How can a binder grip a surface that mixes greasy side chains, exposed backbone and acidic groups? Nonpolar patches need covering, but burying a polar group costs it its water, so it needs a partner in return. That is the problem posed by this ACT domain-containing protein from Nocardioides. The binder is a nanobody, numbered sequentially along its chain rather than by an antibody scheme. Every structure and binding effect here is computed, not measured.

Target sequence: MTDQLPETLLITLSGKDRPGVTSTIFATLSRAGVEVVDIEQIVLRGRLILGVLVTAPRDWKKLSAAVVETAQALDMTVDVERGVGDNRSRAVAAPT

Starting nanobody: EVQLVESGGGLVQAGGSLRLSCVASGILLDGKSLAWYRQPPGNERDWVATIFKRFEIYADSVKGRFTVSRDNAKNTLYLQMNSLEPEDTATYYCWDGKNNIWGQGTLVTVSS

Here is the predicted structure of the unmutated complex.
Amino acid sequence: MTDQLPETLLITLSGKDRPGVTSTIFATLSRAGVEVVDIEQIVLRGRLILGVLVTAPRDWKKLSAAVVETAQALDMTVDVERGVGDNRSRAVAAPT
Amino acid sequence: EVQLVESGGGLVQAGGSLRLSCVASGILLDGKSLAWYRQPPGNERDWVATIFKRFEIYADSVKGRFTVSRDNAKNTLYLQMNSLEPEDTATYYCWDGKNNIWGQGTLVTVSS
């Protein structure tokens, strides 16, 4: 209940960029009602590299499966990684 | 307290345009992930658009016709809707995902 660092899902997606890829992924995420914590997107020589960090819902495994299914239908490579925190947590964990 | 208040809905003919506004109080919209949703009569609430930093992301059904934007000085989120079609008829809501706060909605009716 009182969490300083919420659980998050990092979704990384890559493949041939084509119309509707990002919108289709976001439609899937939006059904789960998750907060977008961060986004980065790069398109290089027609290839999309998309990173989306969202809050992890209680049923995050169901969301993860839905995202993977969506990405596979779009012929995209996808990884979904559960973690804790956001970019601040990454910075705190950086090697000294 | 955090409030979101939508306005700008109304009756418009197909092919027309409307601009919806969502004014926030109790929070600053700057830097937040914000979204527009819509609920057609008798149907589930559907995602329309999300804005986060430089990213504007649209549902396929509205891409090219709708534009989401924000004015941080006015603490207001906008949805510019062009080339409206009867299937765009719905109550439109803005959403702050961090606080899970919805506005009251503003009705858009598109007549043919």

At the start, the binder's CDR2 loop lies along the target's Val37 to Gln41 strand, and its framework Trp47 rests on a target helix. CDR1 touches the target's Val36, while CDR3 meets the target's Gly33 and Glu35. Each trial substitutes binder residues in the current lead, initially this design, and is compared with it.

## Trial 1: position 33

Q: Is Ser33 to Thr a neutral change for predicted binding?

A: No, it is detrimental. In CDR1, Ser33 packs against the target's Val36. Thr keeps that contact and adds a hydrogen bond to the same residue's backbone, so the contacts do not explain the loss. The starting design remains the current lead.

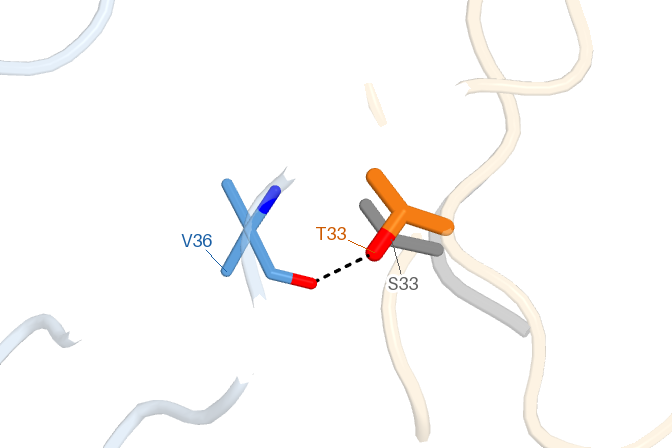
Ser33 to Thr beside the target's Val36, with the old side chain gray, the new one orange and target residues blue. Only one of the repeated predictions is pictured each time, with dashes for its possible hydrogen bonds; the text follows the consensus of the predictions, so the two can differ.

## Trial 2: positions 33 and 55

Q: Do Ser33 to Arg and Phe55 to Gly leave the target bound more firmly?

A: No, far less firmly in the prediction, which yields no reliable binding geometry. Arg brings bulk and charge beside the target's Val36, while Gly removes the CDR2 ring covering the target's Ile39, Glu40 and Gln41. Either could be responsible, and both are dropped.

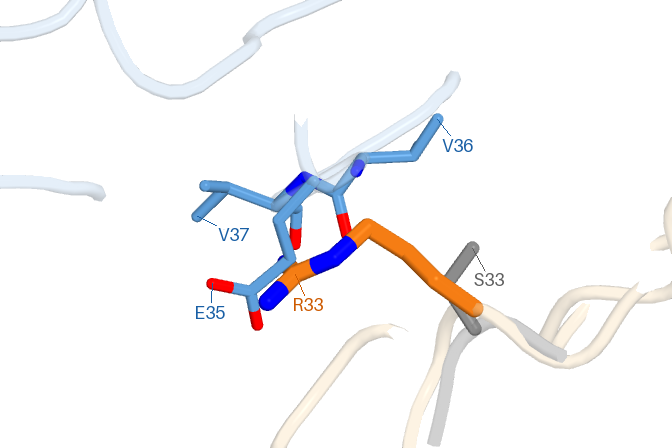
Ser33 to Arg, laid onto the earlier pose, near the target's Glu35, Val36 and Val37.

## Trial 3: position 55

Q: What does Phe55 to Gln do to binding?

A: It greatly weakens predicted binding, and the binder cannot be placed with confidence. A flexible, polar amide is probably a poor replacement for a broad nonpolar ring over the target's Ile39 to Gln41. Phe55 stays.

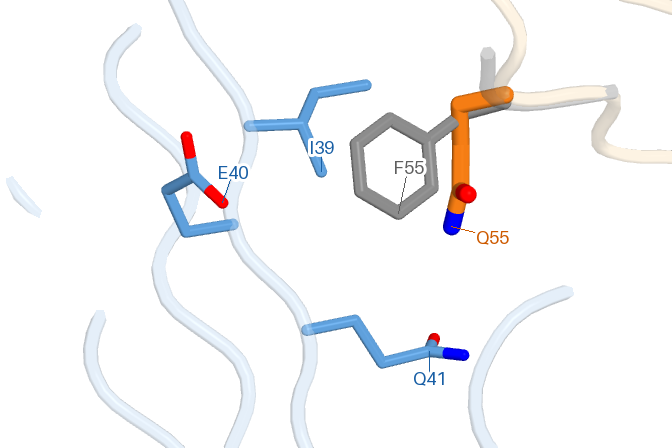
Phe55 to Gln, laid onto the earlier pose, with the target's Ile39, Glu40 and Gln41.

## Trial 4: positions 29 and 98

Q: Which way does affinity move with Leu29 to Asp and Lys98 to Arg?

A: Upward, as modelled. In CDR3, Lys98 only packs against the target's Glu35, whereas Arg also forms a salt bridge with it, despite approaching the target's like-charged Arg88. Position 29, in CDR1, has no lasting target contact either way. The bridge is a plausible cause, though not isolated, and both substitutions enter the current lead.

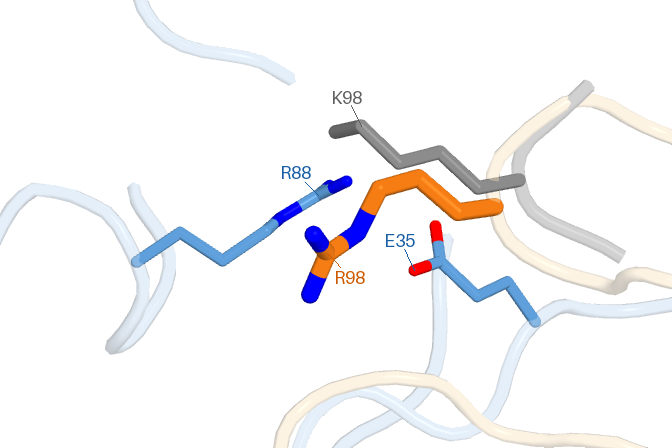
Lys98 to Arg with the target's Glu35 and Arg88.

## Trial 5: positions 57 and 98

Q: Does binding rise after Ile57 to Gln and Arg98 to Lys?

A: No, predicted binding falls sharply, with no dependable pose. Ile57, in CDR2, covers the target's Thr22 and Phe26, a patch likely ill suited to an amide. Lys also reverses the substitution that brought the bridge to the target's Glu35. Their shares cannot be separated, and neither is kept.

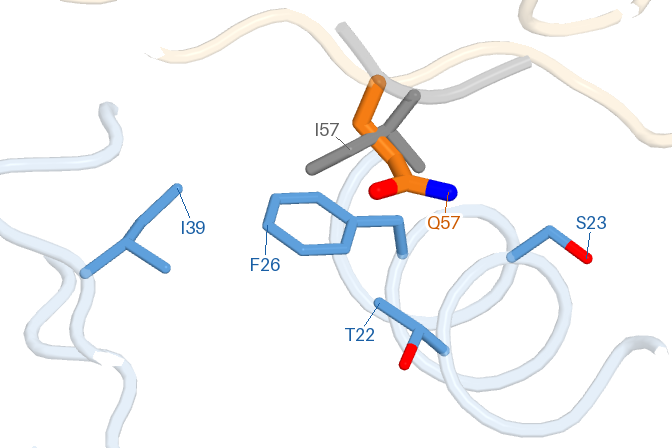
Ile57 to Gln with the target's Thr22, Ser23, Phe26 and Ile39.

## Trial 6: position 52

Q: Would you expect Phe52 to Ile to destabilise the complex?

A: No, the complex is likely stabilised. In CDR2, Phe52 spans the target's Val36 to Ile39, while Ile touches only Val36 and Asp38. Its neighbours gain, however. The binder's Thr50 reaches the target's Phe26, and the binder's Lys53 adds a salt bridge to the target's Glu40 and a hydrogen bond to its Ile39 backbone. A smaller side chain may let the loop settle closer. Ile52 joins the current lead.

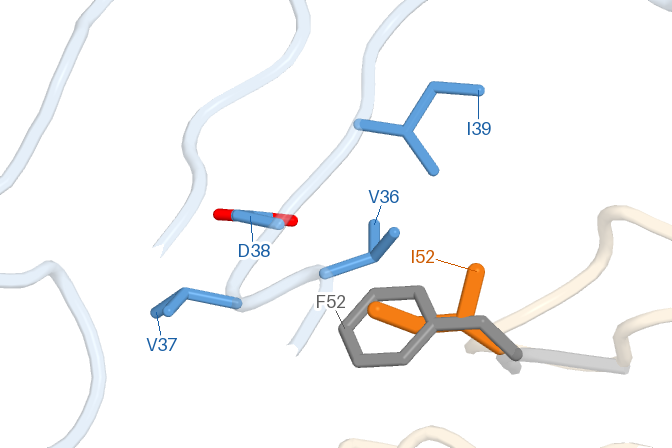
Phe52 to Ile along the target's Val36 to Ile39.

## Trial 7: positions 54 and 98

Q: Are Arg54 to Lys and Arg98 to Pro together neutral for binding?

A: No, they are predicted to be highly detrimental. Lys54, in CDR2, keeps the charge but loses the bridge to the target's Glu40. Pro98 still touches the target's Glu35 but cannot pair with it. The binder's Ser33 packing and Lys53 backbone bond also disappear. Losing charge pairs in separate loops may loosen the whole fit, and both arginines stay.

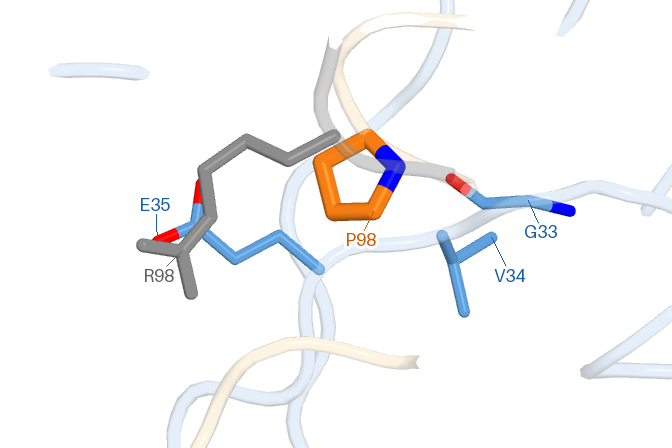
Arg98 to Pro, with the old binder laid onto the new pose, near the target's Gly33, Val34 and Glu35.

## Trial 8: positions 31 and 33

Q: With Gly31 to Leu and Ser33 to Gly, is the target held more firmly?

A: No, much less firmly by computation. Gly31 grazes the target's Val37, yet the larger Leu finds no stable contact. Gly33 gives up the packing on the target's Val36. Moving a glycine may also reshape CDR1. The pair is discarded.

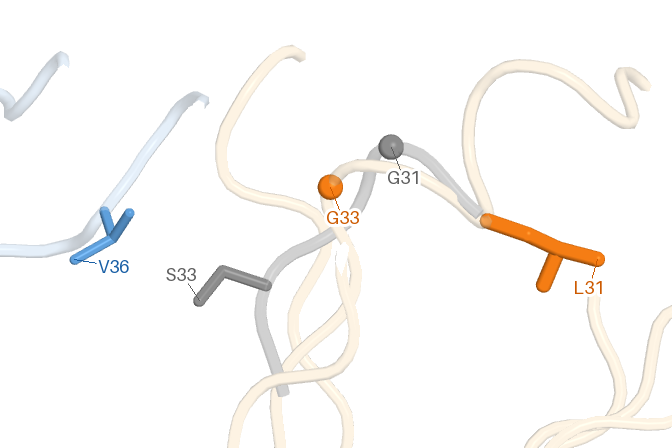
Gly31 to Leu and Ser33 to Gly, with the target's Val36.

## Trial 9: position 57

Q: What effect does Ile57 to Trp have on binding?

A: It weakens modelled binding. Trp leaves the target's Thr22, packs on its Phe26, Val36 and Ile39, and hydrogen bonds to its Ser30 and Phe26 backbone. Other contacts shift: the binder's Phe55 gains the target's Phe26, but the binder's Trp47 and Thr50 lose it, and Ile52 loses the target's Asp38. The large ring seems to gain its contacts by displacing its neighbours. Ile57 stays.

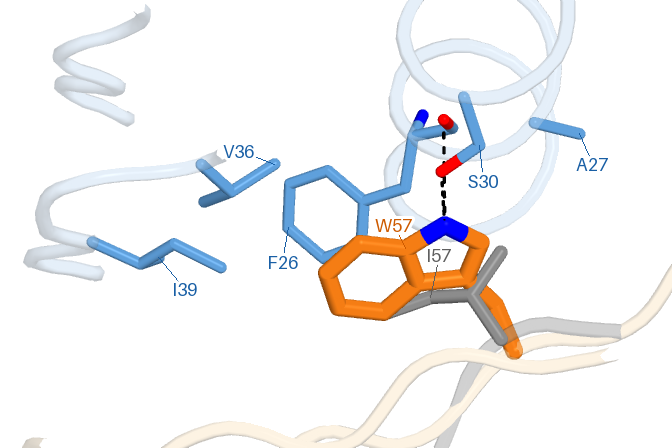
Ile57 to Trp, with the old binder laid onto the new pose, among the target's Phe26, Ala27, Ser30, Val36 and Ile39.

## Trial 10: positions 31 and 34

Q: In which direction do Gly31 to Ala and Leu34 to Met move affinity?

A: Upward, in the prediction. Ala31, like Gly, only brushes the target's Val37, and position 34 has no persistent target contact before or after. Yet the binder's Ser33 gains a hydrogen bond to the target's Val36 backbone, and its Trp95 reaches the target's Val34. The benefit may be indirect, through the shape of CDR1. Both substitutions pass into the current lead.

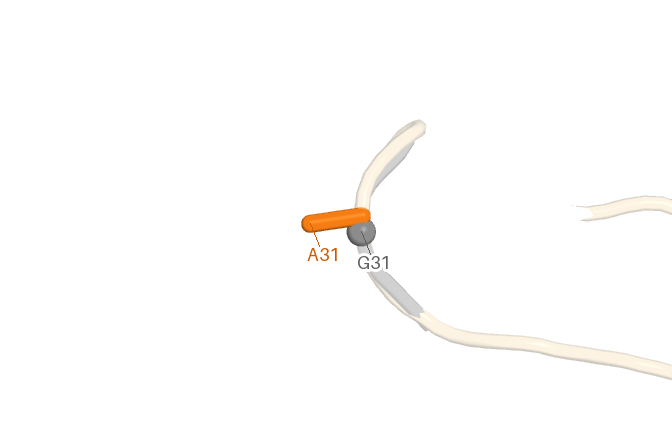
Gly31 to Ala, with no target residue close enough to draw.

## Trial 11: position 52

Q: Does binding increase after Ile52 to Leu?

A: No, predicted binding stays about flat. Ile52 now packs on the target's Val36, Asp38 and Ile39, and Leu does the same. Size and nonpolar character appear to matter more here than branching. The current lead keeps Ile.

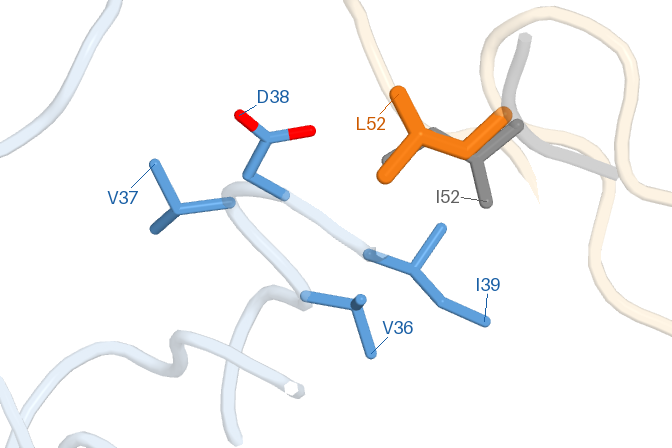
Ile52 to Leu along the target's Val36 to Ile39.

## Trial 12: positions 57 and 98

Q: Should Ile57 to Val and Arg98 to Gln destabilise the complex?

A: Yes, it is likely destabilised. Val57 retains the target's Thr22 and Phe26 and adds Ser23. Gln98 trades the salt bridge to the target's Glu35 for a backbone hydrogen bond. The binder's Ser33 loses its packing, and Trp95 shifts from the target's Gly33 toward Glu35. The missing charge pair is a reasonable suspect, but Val is not tested alone. Neither is kept.

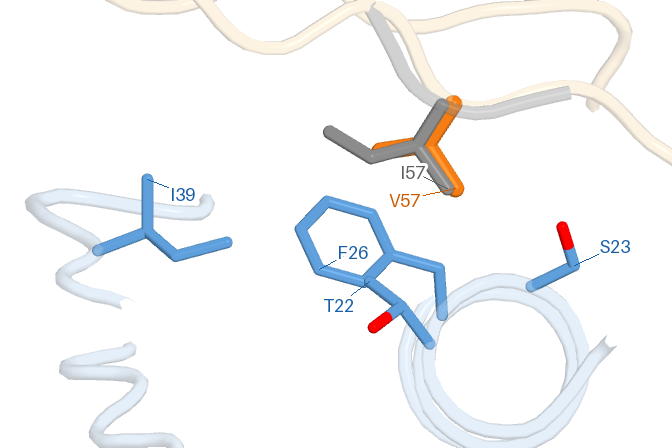
Ile57 to Val with the target's Thr22, Ser23, Phe26 and Ile39.

## Trial 13: position 55

Q: As far as binding goes, is Phe55 to Met neutral?

A: No, it is computed to be detrimental. Met holds the target's Ile39 and Gln41 but misses Glu40. The binder's Arg54 loses its bridge to that glutamate, and Arg98 its packing on the target's Arg88. A flexible nonpolar chain apparently replaces only part of the ring, so Phe stays.

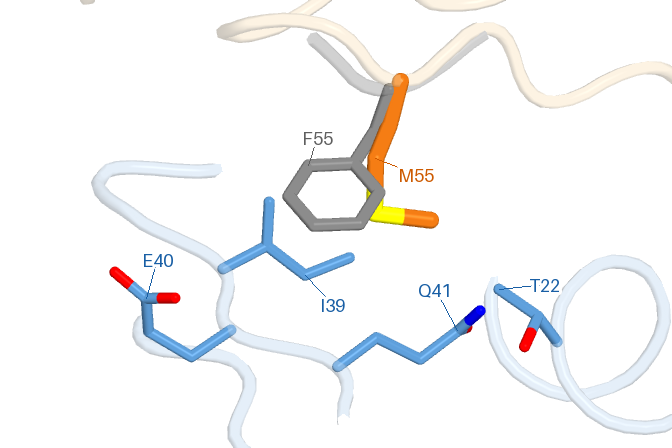
Phe55 to Met with the target's Thr22, Ile39, Glu40 and Gln41.

## Trial 14: positions 54 and 55

Q: Do Arg54 to Asn and Phe55 to Ile give a firmer hold on the target?

A: No, the modelled hold is far weaker. Short, neutral Asn54 loses the bridge to the target's Glu40, and Ile55 reaches only the target's Ile39. This end of CDR2 thus gives up both charge pairing and coverage. The current lead is unchanged.

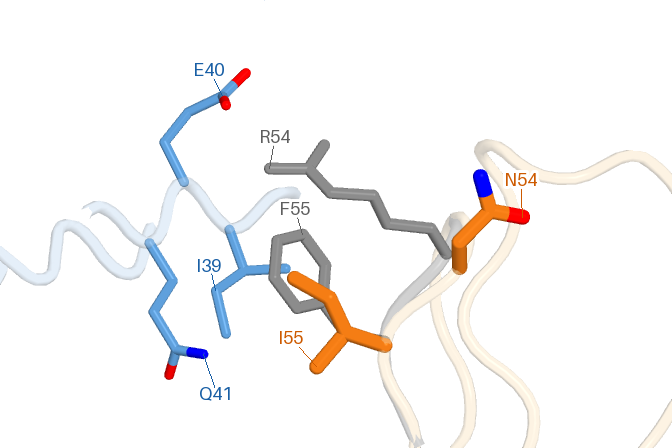
Arg54 to Asn and Phe55 to Ile beside the target's Ile39, Glu40 and Gln41.

## Trial 15: positions 55 and 98

Q: What do Phe55 to Ile and Arg98 to Glu do to binding?

A: They markedly weaken predicted binding. Glu98 bridges to the target's Arg88 in place of Glu35, while Ile55 again touches only the target's Ile39. The binder's Arg54 bridge goes too, as do Lys63's hydrogen bond to the target's Ser23 and Trp95's packing on the target's Gly33. Whatever the new charge pair offers, it does not offset the rest. Both are dropped.

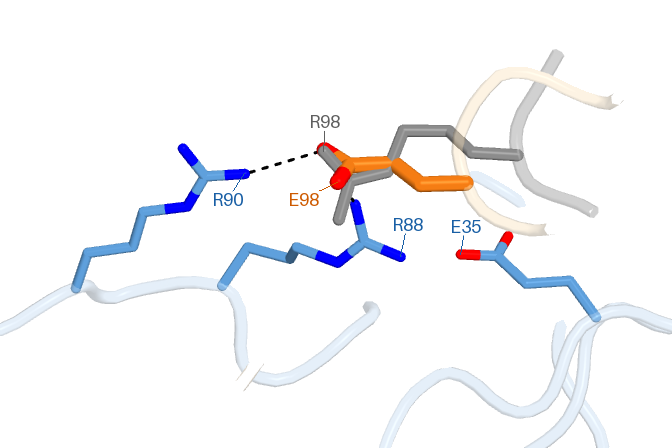
Arg98 to Glu with the target's Glu35, Arg88 and Arg90.

## Trial 16: positions 53 and 55

Q: Where does affinity go with Lys53 to Leu and Phe55 to Leu?

A: Steeply downward in the model, which settles on no trustworthy pose. Lys53 pairs with the target's Asp38 and Glu40 and bonds to its Ile39 backbone, none of which a Leu side chain can do. The ring at 55 goes simultaneously, so the cause may be shared. Neither is kept.

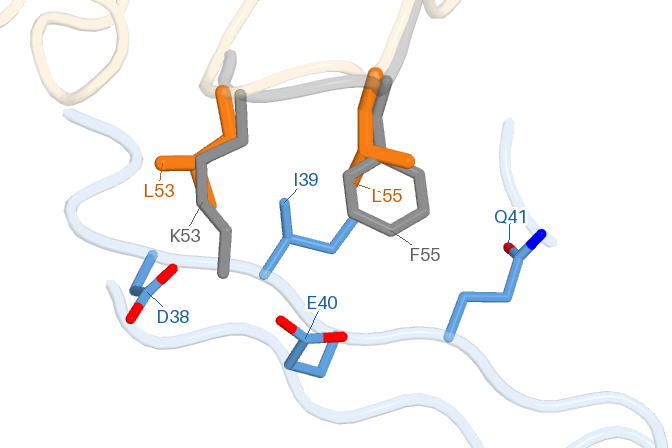
Lys53 to Leu and Phe55 to Leu, laid onto the earlier pose, along the target's Asp38 to Gln41.

## Trial 17: position 55

Q: Does Phe55 to His raise binding?

A: No, predicted binding drops a long way. His touches the target's Ile39 but not Glu40 or Gln41. The binder's Ile52 and Lys53 lose their contacts with that isoleucine, and Trp95 leaves the target's Val34. A smaller, more polar ring seems insufficient despite being aromatic. Phe55 remains.

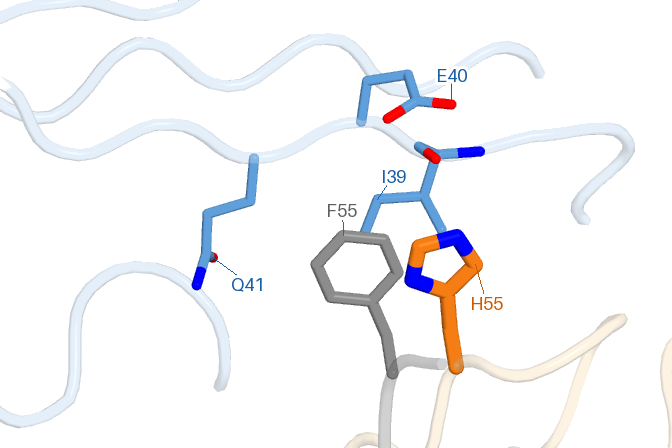
Phe55 to His with the target's Ile39, Glu40 and Gln41.

## Trial 18: positions 31 and 98

Q: Would Ala31 to Arg and Arg98 to Leu be expected to destabilise the complex?

A: Yes, a large destabilisation is predicted. Arg31 merely skims the target's Arg88, and uncharged Leu98 hardly meets that residue or Glu35, forfeiting the salt bridge. The binder also loses Ser33's backbone bond, Tyr37's packing on the target's Ser30 and Trp95's on the target's Gly33. Leu probably suits these charged neighbours poorly, though Arg31 may contribute. Both are discarded.

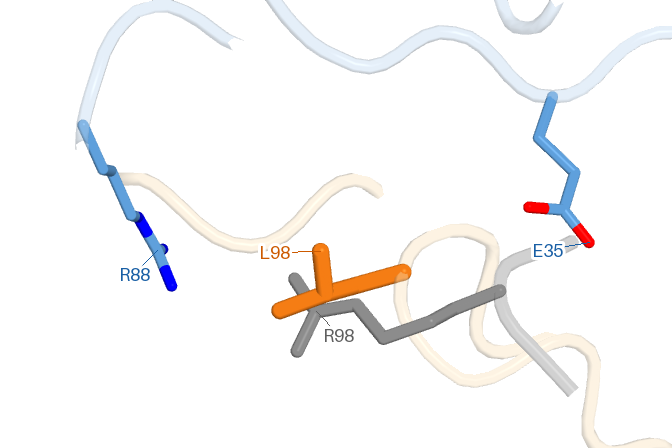
Arg98 to Leu with the target's Glu35 and Arg88.

## Trial 19: positions 31 and 54

Q: Is the combination of Ala31 to Arg and Arg54 to Glu neutral for binding?

A: No, the prediction is detrimental. Arg31 gains a salt bridge to the target's Asp38. Glu54, however, loses the bridge to the target's Glu40, whose charge it now shares, and the binder's Phe55 stops packing there. The new pair apparently cannot compensate, and the current lead stands.

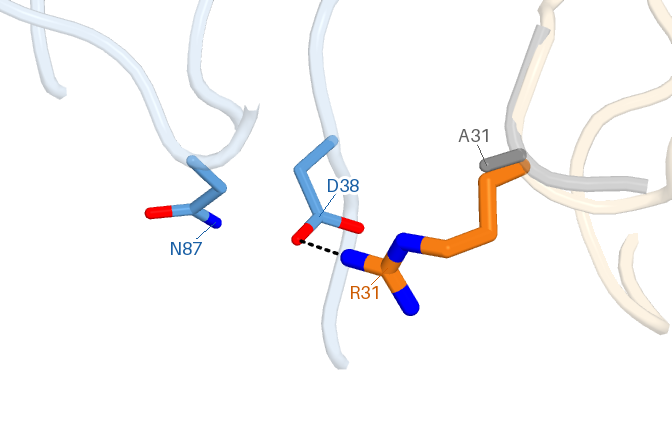
Ala31 to Arg with the target's Asp38 and Asn87.

## What this target wants

The best design comes from trial 10 and carries Leu29 to Asp, Gly31 to Ala, Leu34 to Met, Phe52 to Ile and Lys98 to Arg. Its interface is modelled with confidence, and its predicted binding is far better than at the start.

Final nanobody: EVQLVESGGGLVQAGGSLRLSCVASGILDDAKSMAWYRQPPGNERDWVATIIKRFEIYADSVKGRFTVSRDNAKNTLYLQMNSLEPEDTATYYCWDGRNNIWGQGTLVTVSS

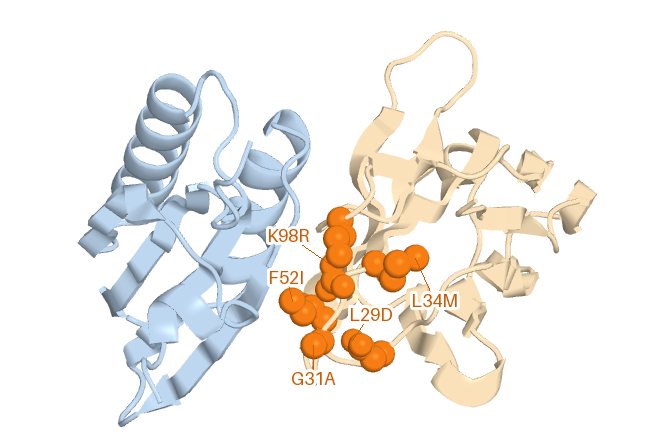
The final complex, with the target pale blue, the binder pale orange and side chains that differ from the start as orange spheres.

The predictions favor positive binder residues opposite the target's acids: Lys53 for Asp38 and Glu40, Arg54 for Glu40, and Arg98 for Glu35. These positions change only alongside others, so their individual worth is inferred.

Evidence is more direct for the binder's nonpolar positions. Phe55 over the target's Ile39 to Gln41 outperforms Met, His and Gln. Position 52 favors Ile or Leu against the target's Val36, Asp38 and Ile39, and position 57 favors Ile over Trp on the target's Thr22 and Phe26. Around them, the binder's Tyr37, Trp47, Thr50 and Lys63 meet the target helix, Trp95 covers the target's Gly33 and Val34, and a small Ser33 fits against the target's Val36.

The predictions argue against extra bulk at binder positions 33, 52 and 57, replacing Phe55, and giving up the salt bridges. They also caution against keeping a new contact when it costs neighbouring residues theirs.